Mutations in a minibinder against a MarR family regulator

The target is a MarR family transcriptional regulator from Halobacteriales.

Target sequence: MASNSTGTPRLPPLAQDSLDALSAALPVNESFNYDHAYTILADEEDLSQPAADDIIERLLLRGHLYEVDGELRLTEWAQASE

Starting binder sequence: SNPFLVEALFETQRSILIAVRGAPKAEDPKAAEQELQALFARQRELMVQMSEEDVEIVLDRLLNEGYIDEDLAENMMNLYKLVKREAAQ

Computed backbone of the complex, before any changes:
């Protein structure tokens, strides 16, 4: 049974929509705290905090976000649009 | 095609991914952020010198080796195009 996908699957649609919302709402090249991310995701994607936490974890694991000193940043790749 | 730039960008992007994953656990967060910023700057320096075809080779390799997903590869290509557009101004 294939318990894991081969290769690297795309982000689930909700996670992709969430990344787009964060990228659109946040200043370039600035850190933001988790509370700010929660507010954006609640407003734009109607996510509860536990759902937002799960998505943020996925984005961190996939390299779209990173965390330093307890605050989040979009990677330069995630900040590039188009 | 420039195989030296291809290898350099691949290694730089792999290093960024490793550093990103290690950053939350860094004993010295300031040093971790400085390392990441240096690697991002290196990436831009390489991209300015590279053709789109060579960047595609790097991204295909990162995808095939499981370092990135297609969404991140697309974003990395978008960054390349931005870097090239800015360099042309």
């Amino acid at each position: 049974m294939a318990s894991n996908s081969t290769g690297t699957p795309r982000l689930p649609p909700l996670a992709q929509d969430s990344l787009d919302a964060l990228s659109a709402a946040l200043p370039v090249n600035e850190s933001f705290n988790y509370d700010h991310a929660y507010t954006i995701l609640a407003d734009e994607e109607d996510l509860s905090q536990p759902a937002a936490d799960d998505i943020i974890e996925r984005l961190l694991l996939r390299g779209h976000l990173y965390e330093v000193d307890g605050e989040l940043r979009l990677t330069e790749w995630a900040q590039a649009s188009e | 095609s420039n195989p030296f730039l291809v290898e350099a960008l691949f290694e730089t992007q792999r290093s960024i991914l490793i550093a990103v994953r290690g950053a939350p656990k860094a004993e010295d967060p300031k040093a971790a952020e400085q390392e990441l910023q240096a690697l991002f700057a290196r990436q831009r320096e390489l991209m300015v010198q590279m053709s789109e075809e060579d960047v595609e080779i790097v991204l295909d390799r990162l995808l095939n080796e499981g370092y990135i997903d297609e969404d991140l590869a697309e974003n990395m290509m978008n960054l390349y195009k931005l870097v090239k557009r800015e360099a042309a101004q």

Every structure and binding outcome described here was predicted by computation, and none was measured.

1. In the predictions, L17→P appeared to compromise binding. The binder's L17, in helix 1, had rested against the target's W77, and with proline there the complex could not be modelled reliably. Proline lacks the backbone NH that a helix uses for hydrogen bonding, so it may have distorted the helix as well as removing the leucine contact. The starting sequence remained the working design.

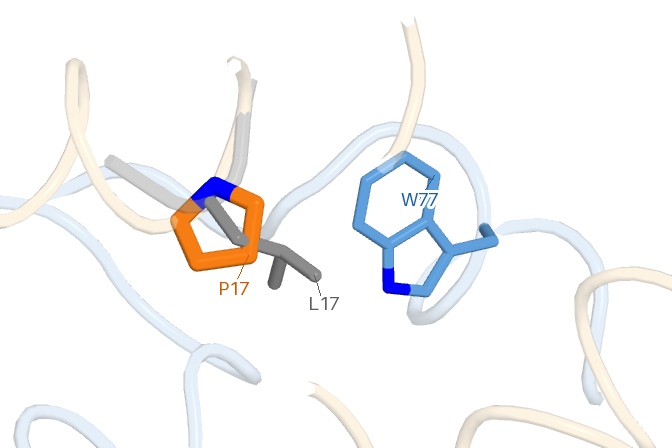
L17→P beside the target's W77, with the old side chain in gray, the new one in orange and the target in blue. The close-ups each come from a single predicted structure, whose polar contacts are dashed; some don't hold up in repeat predictions, and the text doesn't count them.

2. Variant L36→F behaved as a poorer binder in the model and was set aside. The leucine, in helix 2, had packed against the target's Y66, whereas the candidate had no dependable binding position. Phenylalanine is also hydrophobic, so the likelier problem was fitting its larger, rigid ring.

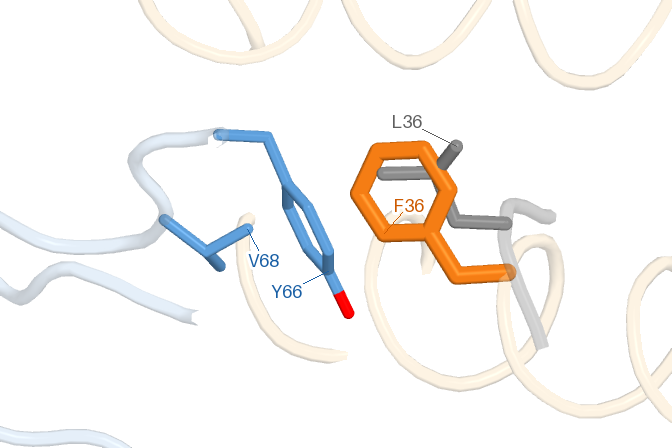
L36→F near the target's Y66 and V68.

3. With N78→Y, the binder was predicted to bind less readily, and asparagine stayed. In helix 4, it had touched the target's A80. The candidate's placement on the target was uncertain, so crowding by the bulky tyrosine is only a possible explanation.

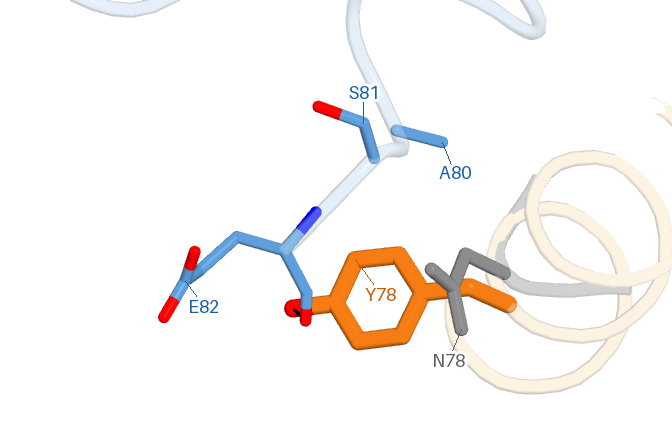
N78→Y near the target's A80, S81 and E82.

4. The computed effect of V20→I, judged against the working design, was an improvement. Both side chains reached from helix 1 to Y66, on a strand of the target, and the binder's N75 gained a contact with the target's S81. Isoleucine keeps valine's branched shape and adds a carbon, which probably filled the space beside the aromatic ring more fully. This candidate became the working design.

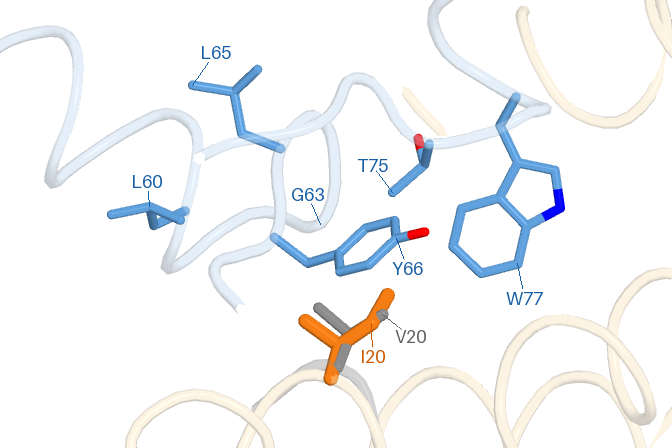
V20→I among the target's G63, L65, Y66 and W77.

5. M76→R was evaluated next, and the prediction was strongly unfavorable. The methionine in helix 4 had lain against the target's W77, and arginine left no trustworthy model of the complex. A flexible, nonpolar side chain can mould itself to a tryptophan ring, while arginine would presumably have brought a charge into a place with little water to stabilize it. Methionine was retained.

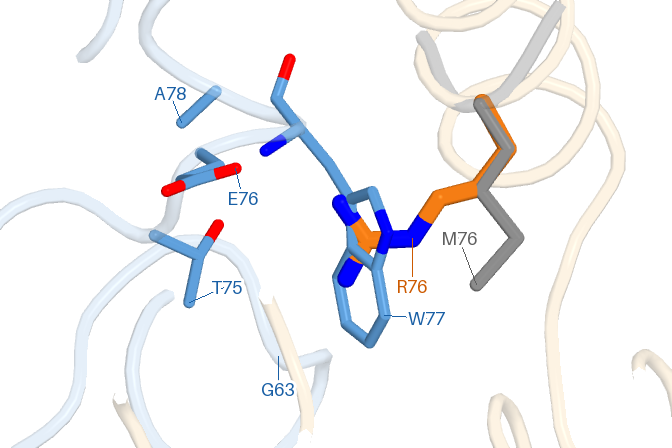
M76→R, laid onto the earlier design's pose, near the target's G63, T75, E76, W77 and A78.

6. According to the model, L79→D appeared to compromise binding severely, and it was dropped. The leucine in helix 4 had packed against the target's A80. Aspartate instead touched the target's W77 and formed hydrogen bonds to its backbone and to the target's Q79. Elsewhere, the binder's F40 lost the target's W77 and gained Y66, while the binder's E33 let go of that tyrosine. The new hydrogen bonds apparently could not repay the disturbed packing and the cost of stripping water from a carboxylate.

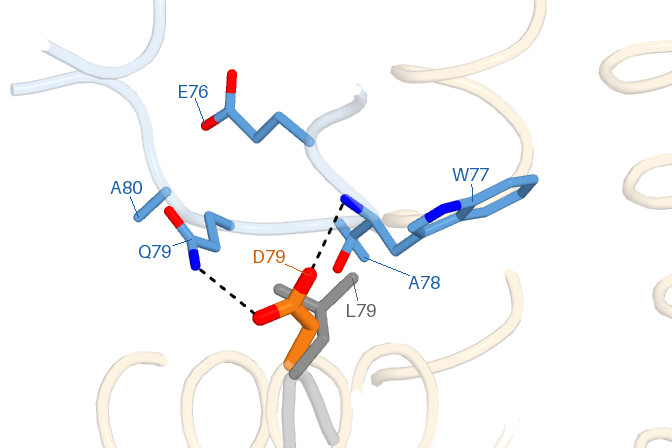
L79→D beside the target's W77, Q79 and A80.

7. Variant F40→I behaved as a much poorer binder in the predictions and was not kept. From helix 2, the phenylalanine had spanned the target's T75, E76 and W77. No reliable arrangement emerged with isoleucine, which suggests that a shorter, branched side chain could not cover the same surface as the broad ring.

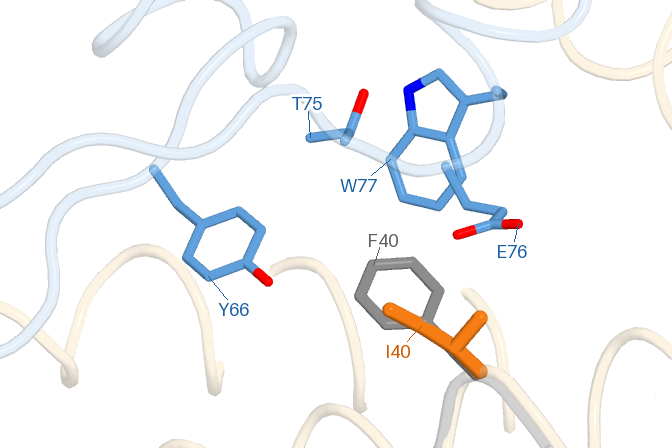
F40→I facing the target's Y66, T75, E76 and W77.

8. Carrying D71→Y, the binder was expected to bind far less readily, so aspartate stayed. This helix 4 residue had nestled against a target loop, making a salt bridge with R10 and a hydrogen bond to the backbone of L11. Tyrosine gave up those polar links, although it touched the target's L11, Q16, L19 and H64 and formed a hydrogen bond to its D20. Reaching more of the target was seemingly no substitute for a well-placed negative charge.

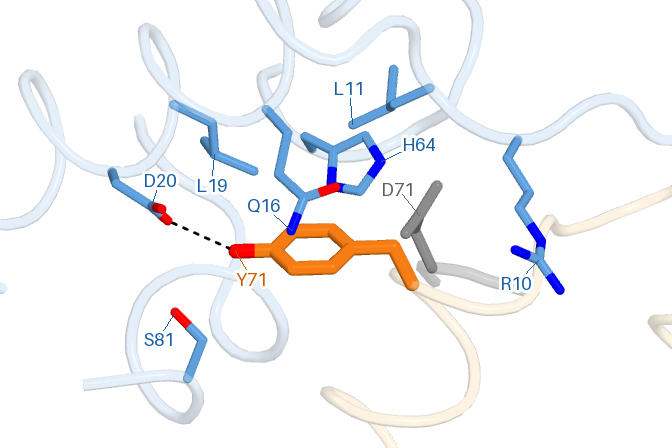
D71→Y among the target's R10, L11, Q16, L19, D20 and H64.

9. The effect of I20→S on predicted binding was a large reduction. The isoleucine in helix 1 had leaned on the target's Y66, and the serine candidate could not be placed with confidence. Serine is small and polar, so the order of isoleucine over valine over serine fits a site that rewards nonpolar bulk across this size range. The working design kept I20.

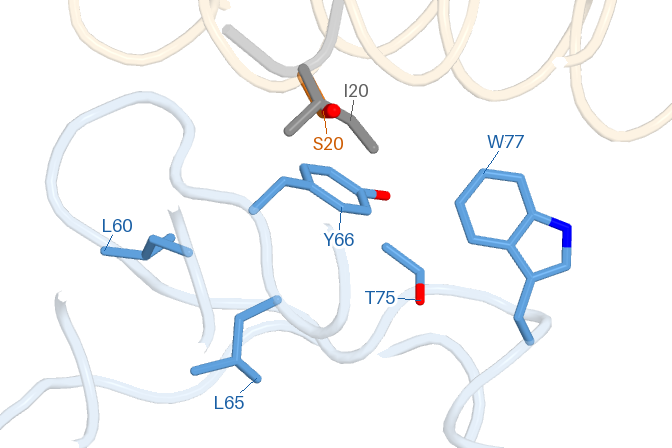
I20→S among the target's L60, L65, Y66, T75 and W77.

10. When E70→P was evaluated, the computed verdict was strongly favorable. Glutamate, at the start of helix 4, had packed against the target's R10 and formed a salt bridge with it. Proline kept only the packing, so the contacts do not explain the gain. The backbone may: proline is often comfortable in the first turn of a helix, where its missing NH matters little and its rigidity could steady neighbors such as the binder's D71. The mutation joined V20→I in the working design.

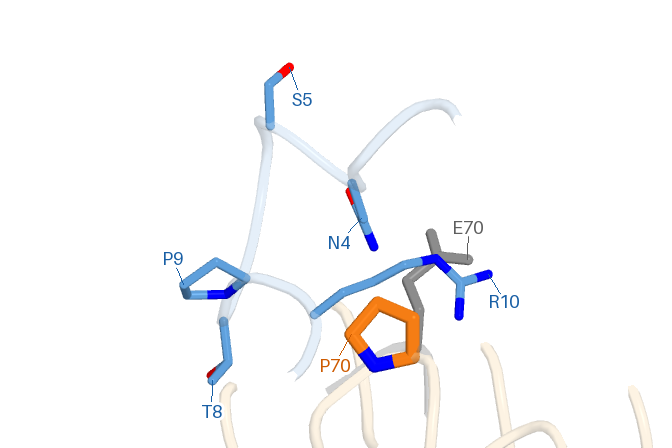
E70→P beside the target's T8, P9 and R10.

11. As modelled, L17→Y appeared to weaken binding, and leucine was retained. Unlike leucine, tyrosine at this helix 1 position made no consistent contact with W77 or any other target residue. New contacts arose elsewhere, including a hydrogen bond from the binder's R21 to the backbone of the target's L61. However, the binder's Q43 lost its hydrogen bond to W77, and its L72 and N78 parted from the target's G63 and A80, respectively. Together with the proline result, this suggests that leucine's fit against W77 was worth preserving.

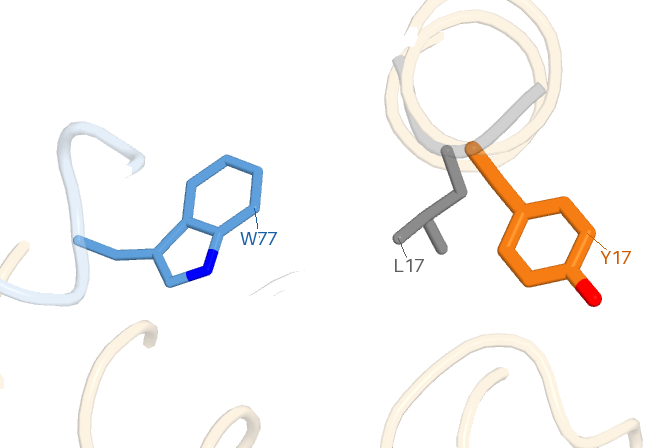
L17→Y near the target's W77.

12. Variant Q43→F behaved as a weaker binder in the model and was discarded. Glutamine, in helix 2, had both touched the target's W77 and formed a hydrogen bond with it, whereas phenylalanine could only pack. Among other shifts, that tryptophan gained contact with the binder's Q13 but lost it with L17. The missing hydrogen bond is a plausible cause, since even a large aromatic residue can benefit from a polar partner.

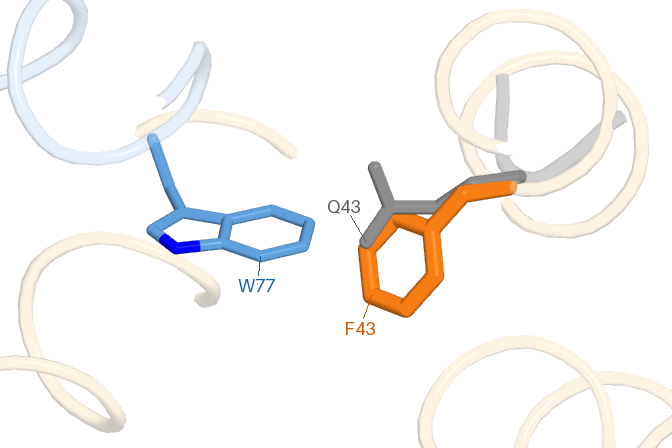
Q43→F beside the target's W77.

13. With D71→E in place, the binder was predicted to engage the target less readily. Glutamate reproduced aspartate's contacts from helix 4, including the salt bridge to the target's R10 and the hydrogen bond to its L11 backbone. The binder's R44 and L79 even gained packing against the target's E76, so the contacts leave the decline unexplained. Perhaps the longer, more flexible side chain was costlier to hold in the same place. Aspartate remained.

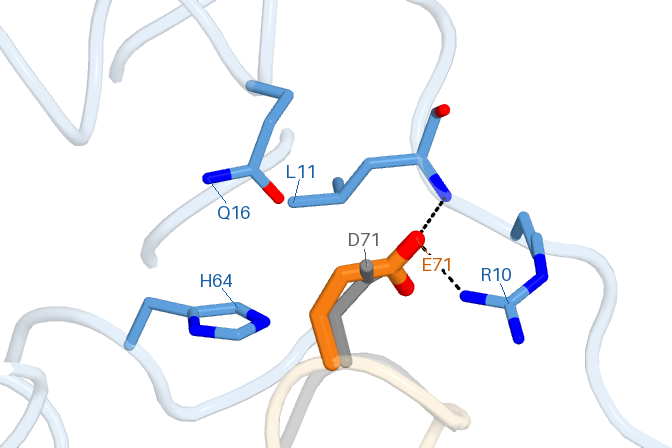
D71→E near the target's R10, L11, Q16 and H64.

14. Judged against the working design, the effect of L36→I was an improvement in predicted binding. Isoleucine preserved the contact between helix 2 and the target's Y66, and the binder's I20 now also reached the target's G63. Leucine and isoleucine are the same size but branch at different carbons. Given that the larger phenylalanine had fared worse, this position seemed to respond to shape more than to added bulk. The mutation was carried forward with V20→I/E70→P.

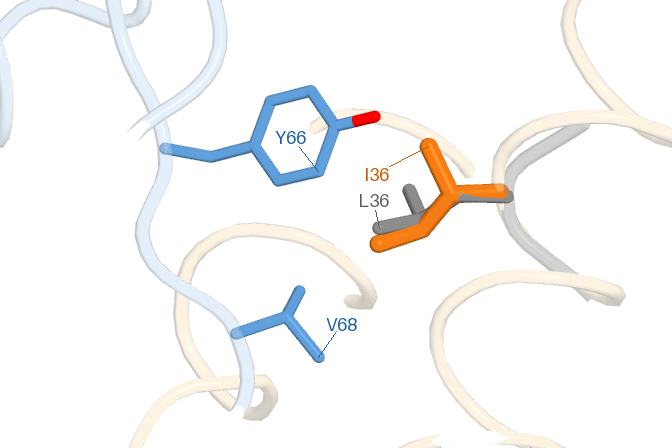
L36→I near the target's Y66 and V68.

15. G66→H was evaluated for its effect on binding, and the prediction was neutral. Glycine, in the binder loop before helix 4, had only grazed the target's T8, while histidine settled against the target's G7. A contact so near the end of the target chain may have been too peripheral to matter, and glycine stayed.

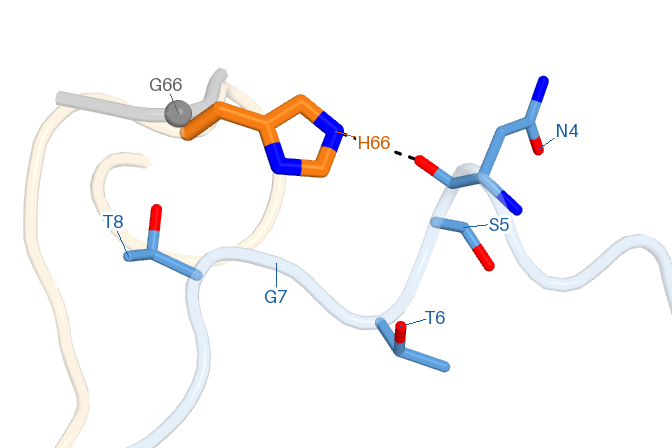
G66→H alongside the target's N4 through T8.

16. In the calculations, Q13→Y appeared to be neutral and was not adopted. Glutamine in helix 1 had scarcely reached the target's W77. Tyrosine packed against it, and the binder's D69 gained a hydrogen bond to the target's H64. Meanwhile, the binder's Q43 lost its packing against W77, and its I20 drew away from the target's G63. These gains and losses may have cancelled.

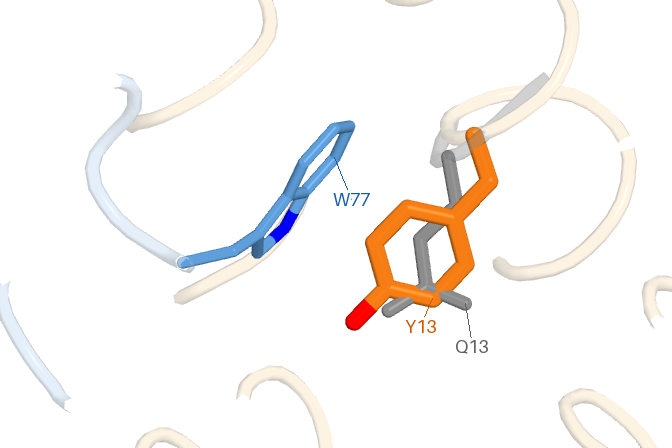
Q13→Y beside the target's W77.

17. Variant A23→Y behaved as a severely compromised binder in the predictions, so alanine was kept. Alanine, in helix 1, had just brushed the target's strand residues E67 and V68. Tyrosine pressed against both, while the binder's E33 lost its packing with the target's R73. That loss alone hardly explains so large a decline, but the ring may have been too big to let the neighboring surfaces seat well.

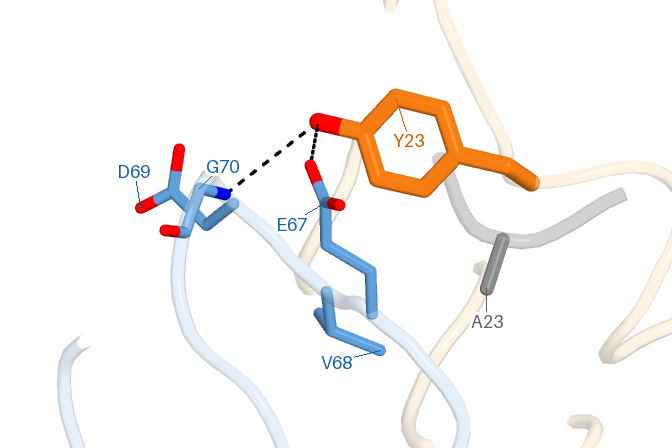
A23→Y facing the target's E67, V68, D69 and G70.

18. Bearing R21→F, the binder was expected to bind about as before. Arginine in helix 1 had made only glancing contact with the target's L61. Phenylalanine packed against that leucine, a natural nonpolar pairing, but the binder's F40 lost contact with the target's T75. The exchange apparently brought no net benefit, and arginine stayed.

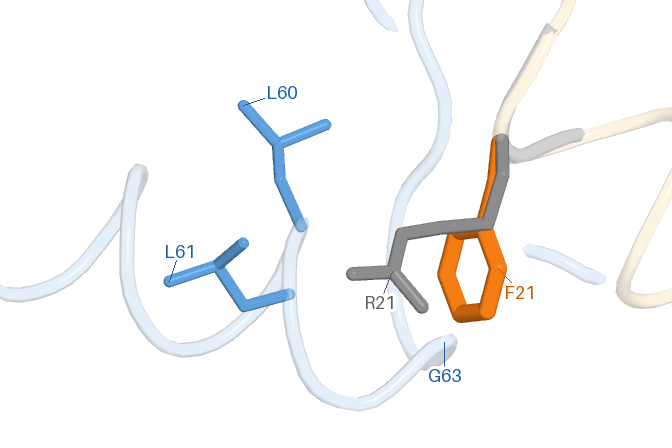
R21→F near the target's L60, L61 and G63.

19. The modelled effect of Q13→G, relative to the working design, was neutral, and glutamine was retained. Both residues lay at the very edge of contact with the target's W77. Since neither removing the side chain nor enlarging it to tyrosine made much difference, this helix 1 position probably contributed little to the interface.

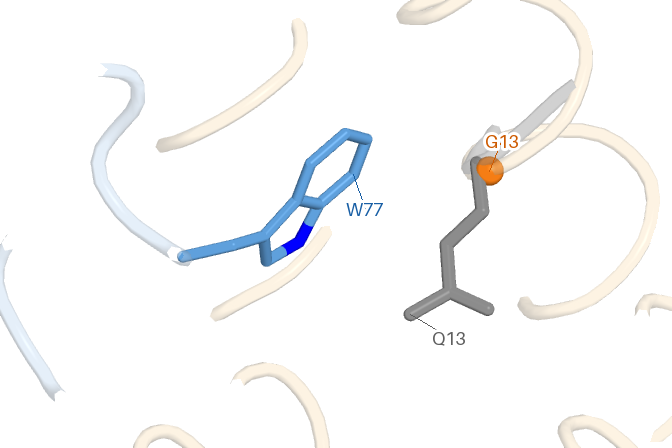
Q13→G near the target's W77.

The best design overall was candidate 14, which carried V20→I/L36→I/E70→P. Its predicted binding was far better than that of the starting sequence, and its interface was modelled with confidence.

Final binder sequence: SNPFLVEALFETQRSILIAIRGAPKAEDPKAAEQEIQALFARQRELMVQMSEEDVEIVLDRLLNEGYIDPDLAENMMNLYKLVKREAAQ

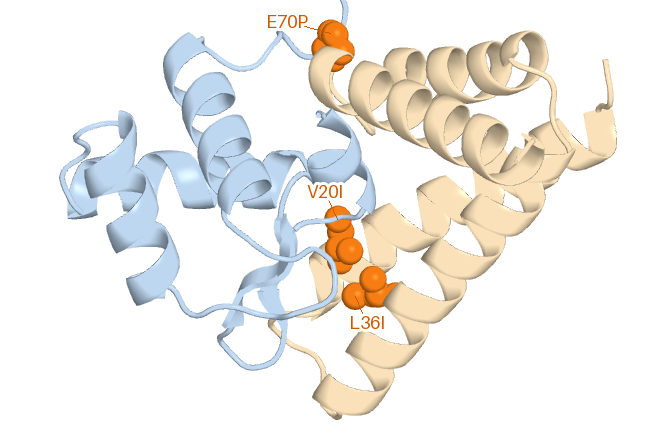
The whole final complex, with the target in pale blue, the binder in pale orange and the side chains of V20→I/L36→I/E70→P as orange spheres.

The predictions favor a binder that surrounds the target's W77 with closely fitting side chains. In the final model these were the binder's I16, L17, F40, L72 and M76, along with the polar Q43 and N75. Among the residues compared, the preferences were leucine at 17, an aromatic ring at 40, a hydrogen-bonding glutamine at 43 and a nonpolar methionine at 76. Nearby, the binder's N78 and L79 lay against the target's A80. Against the target's Y66, isoleucine was favored at both binder positions 20 and 36.

The charged parts of the target call for complementary charges, above all a short acidic side chain at binder position 71 to meet the target's R10 and the backbone of L11. Proline was strongly preferred just before it, at the start of helix 4. The binder's E33, R44, D69 and E74 also formed salt bridges with the target's R73, E76, R62 and R10, respectively, although no mutation tested their importance.

Binder positions 13, 21 and 66 tolerated the mutations tried, without benefit. The predictions argue against proline at 17, bulky aromatics at 17, 23, 36, 43, 71 or 78, a small polar residue at 20, a smaller branched one at 40 and a longer acid at 71. They also strongly disfavor the charges tried at 76 and 79, where nonpolar side chains suited the surface around the target's W77 and A80.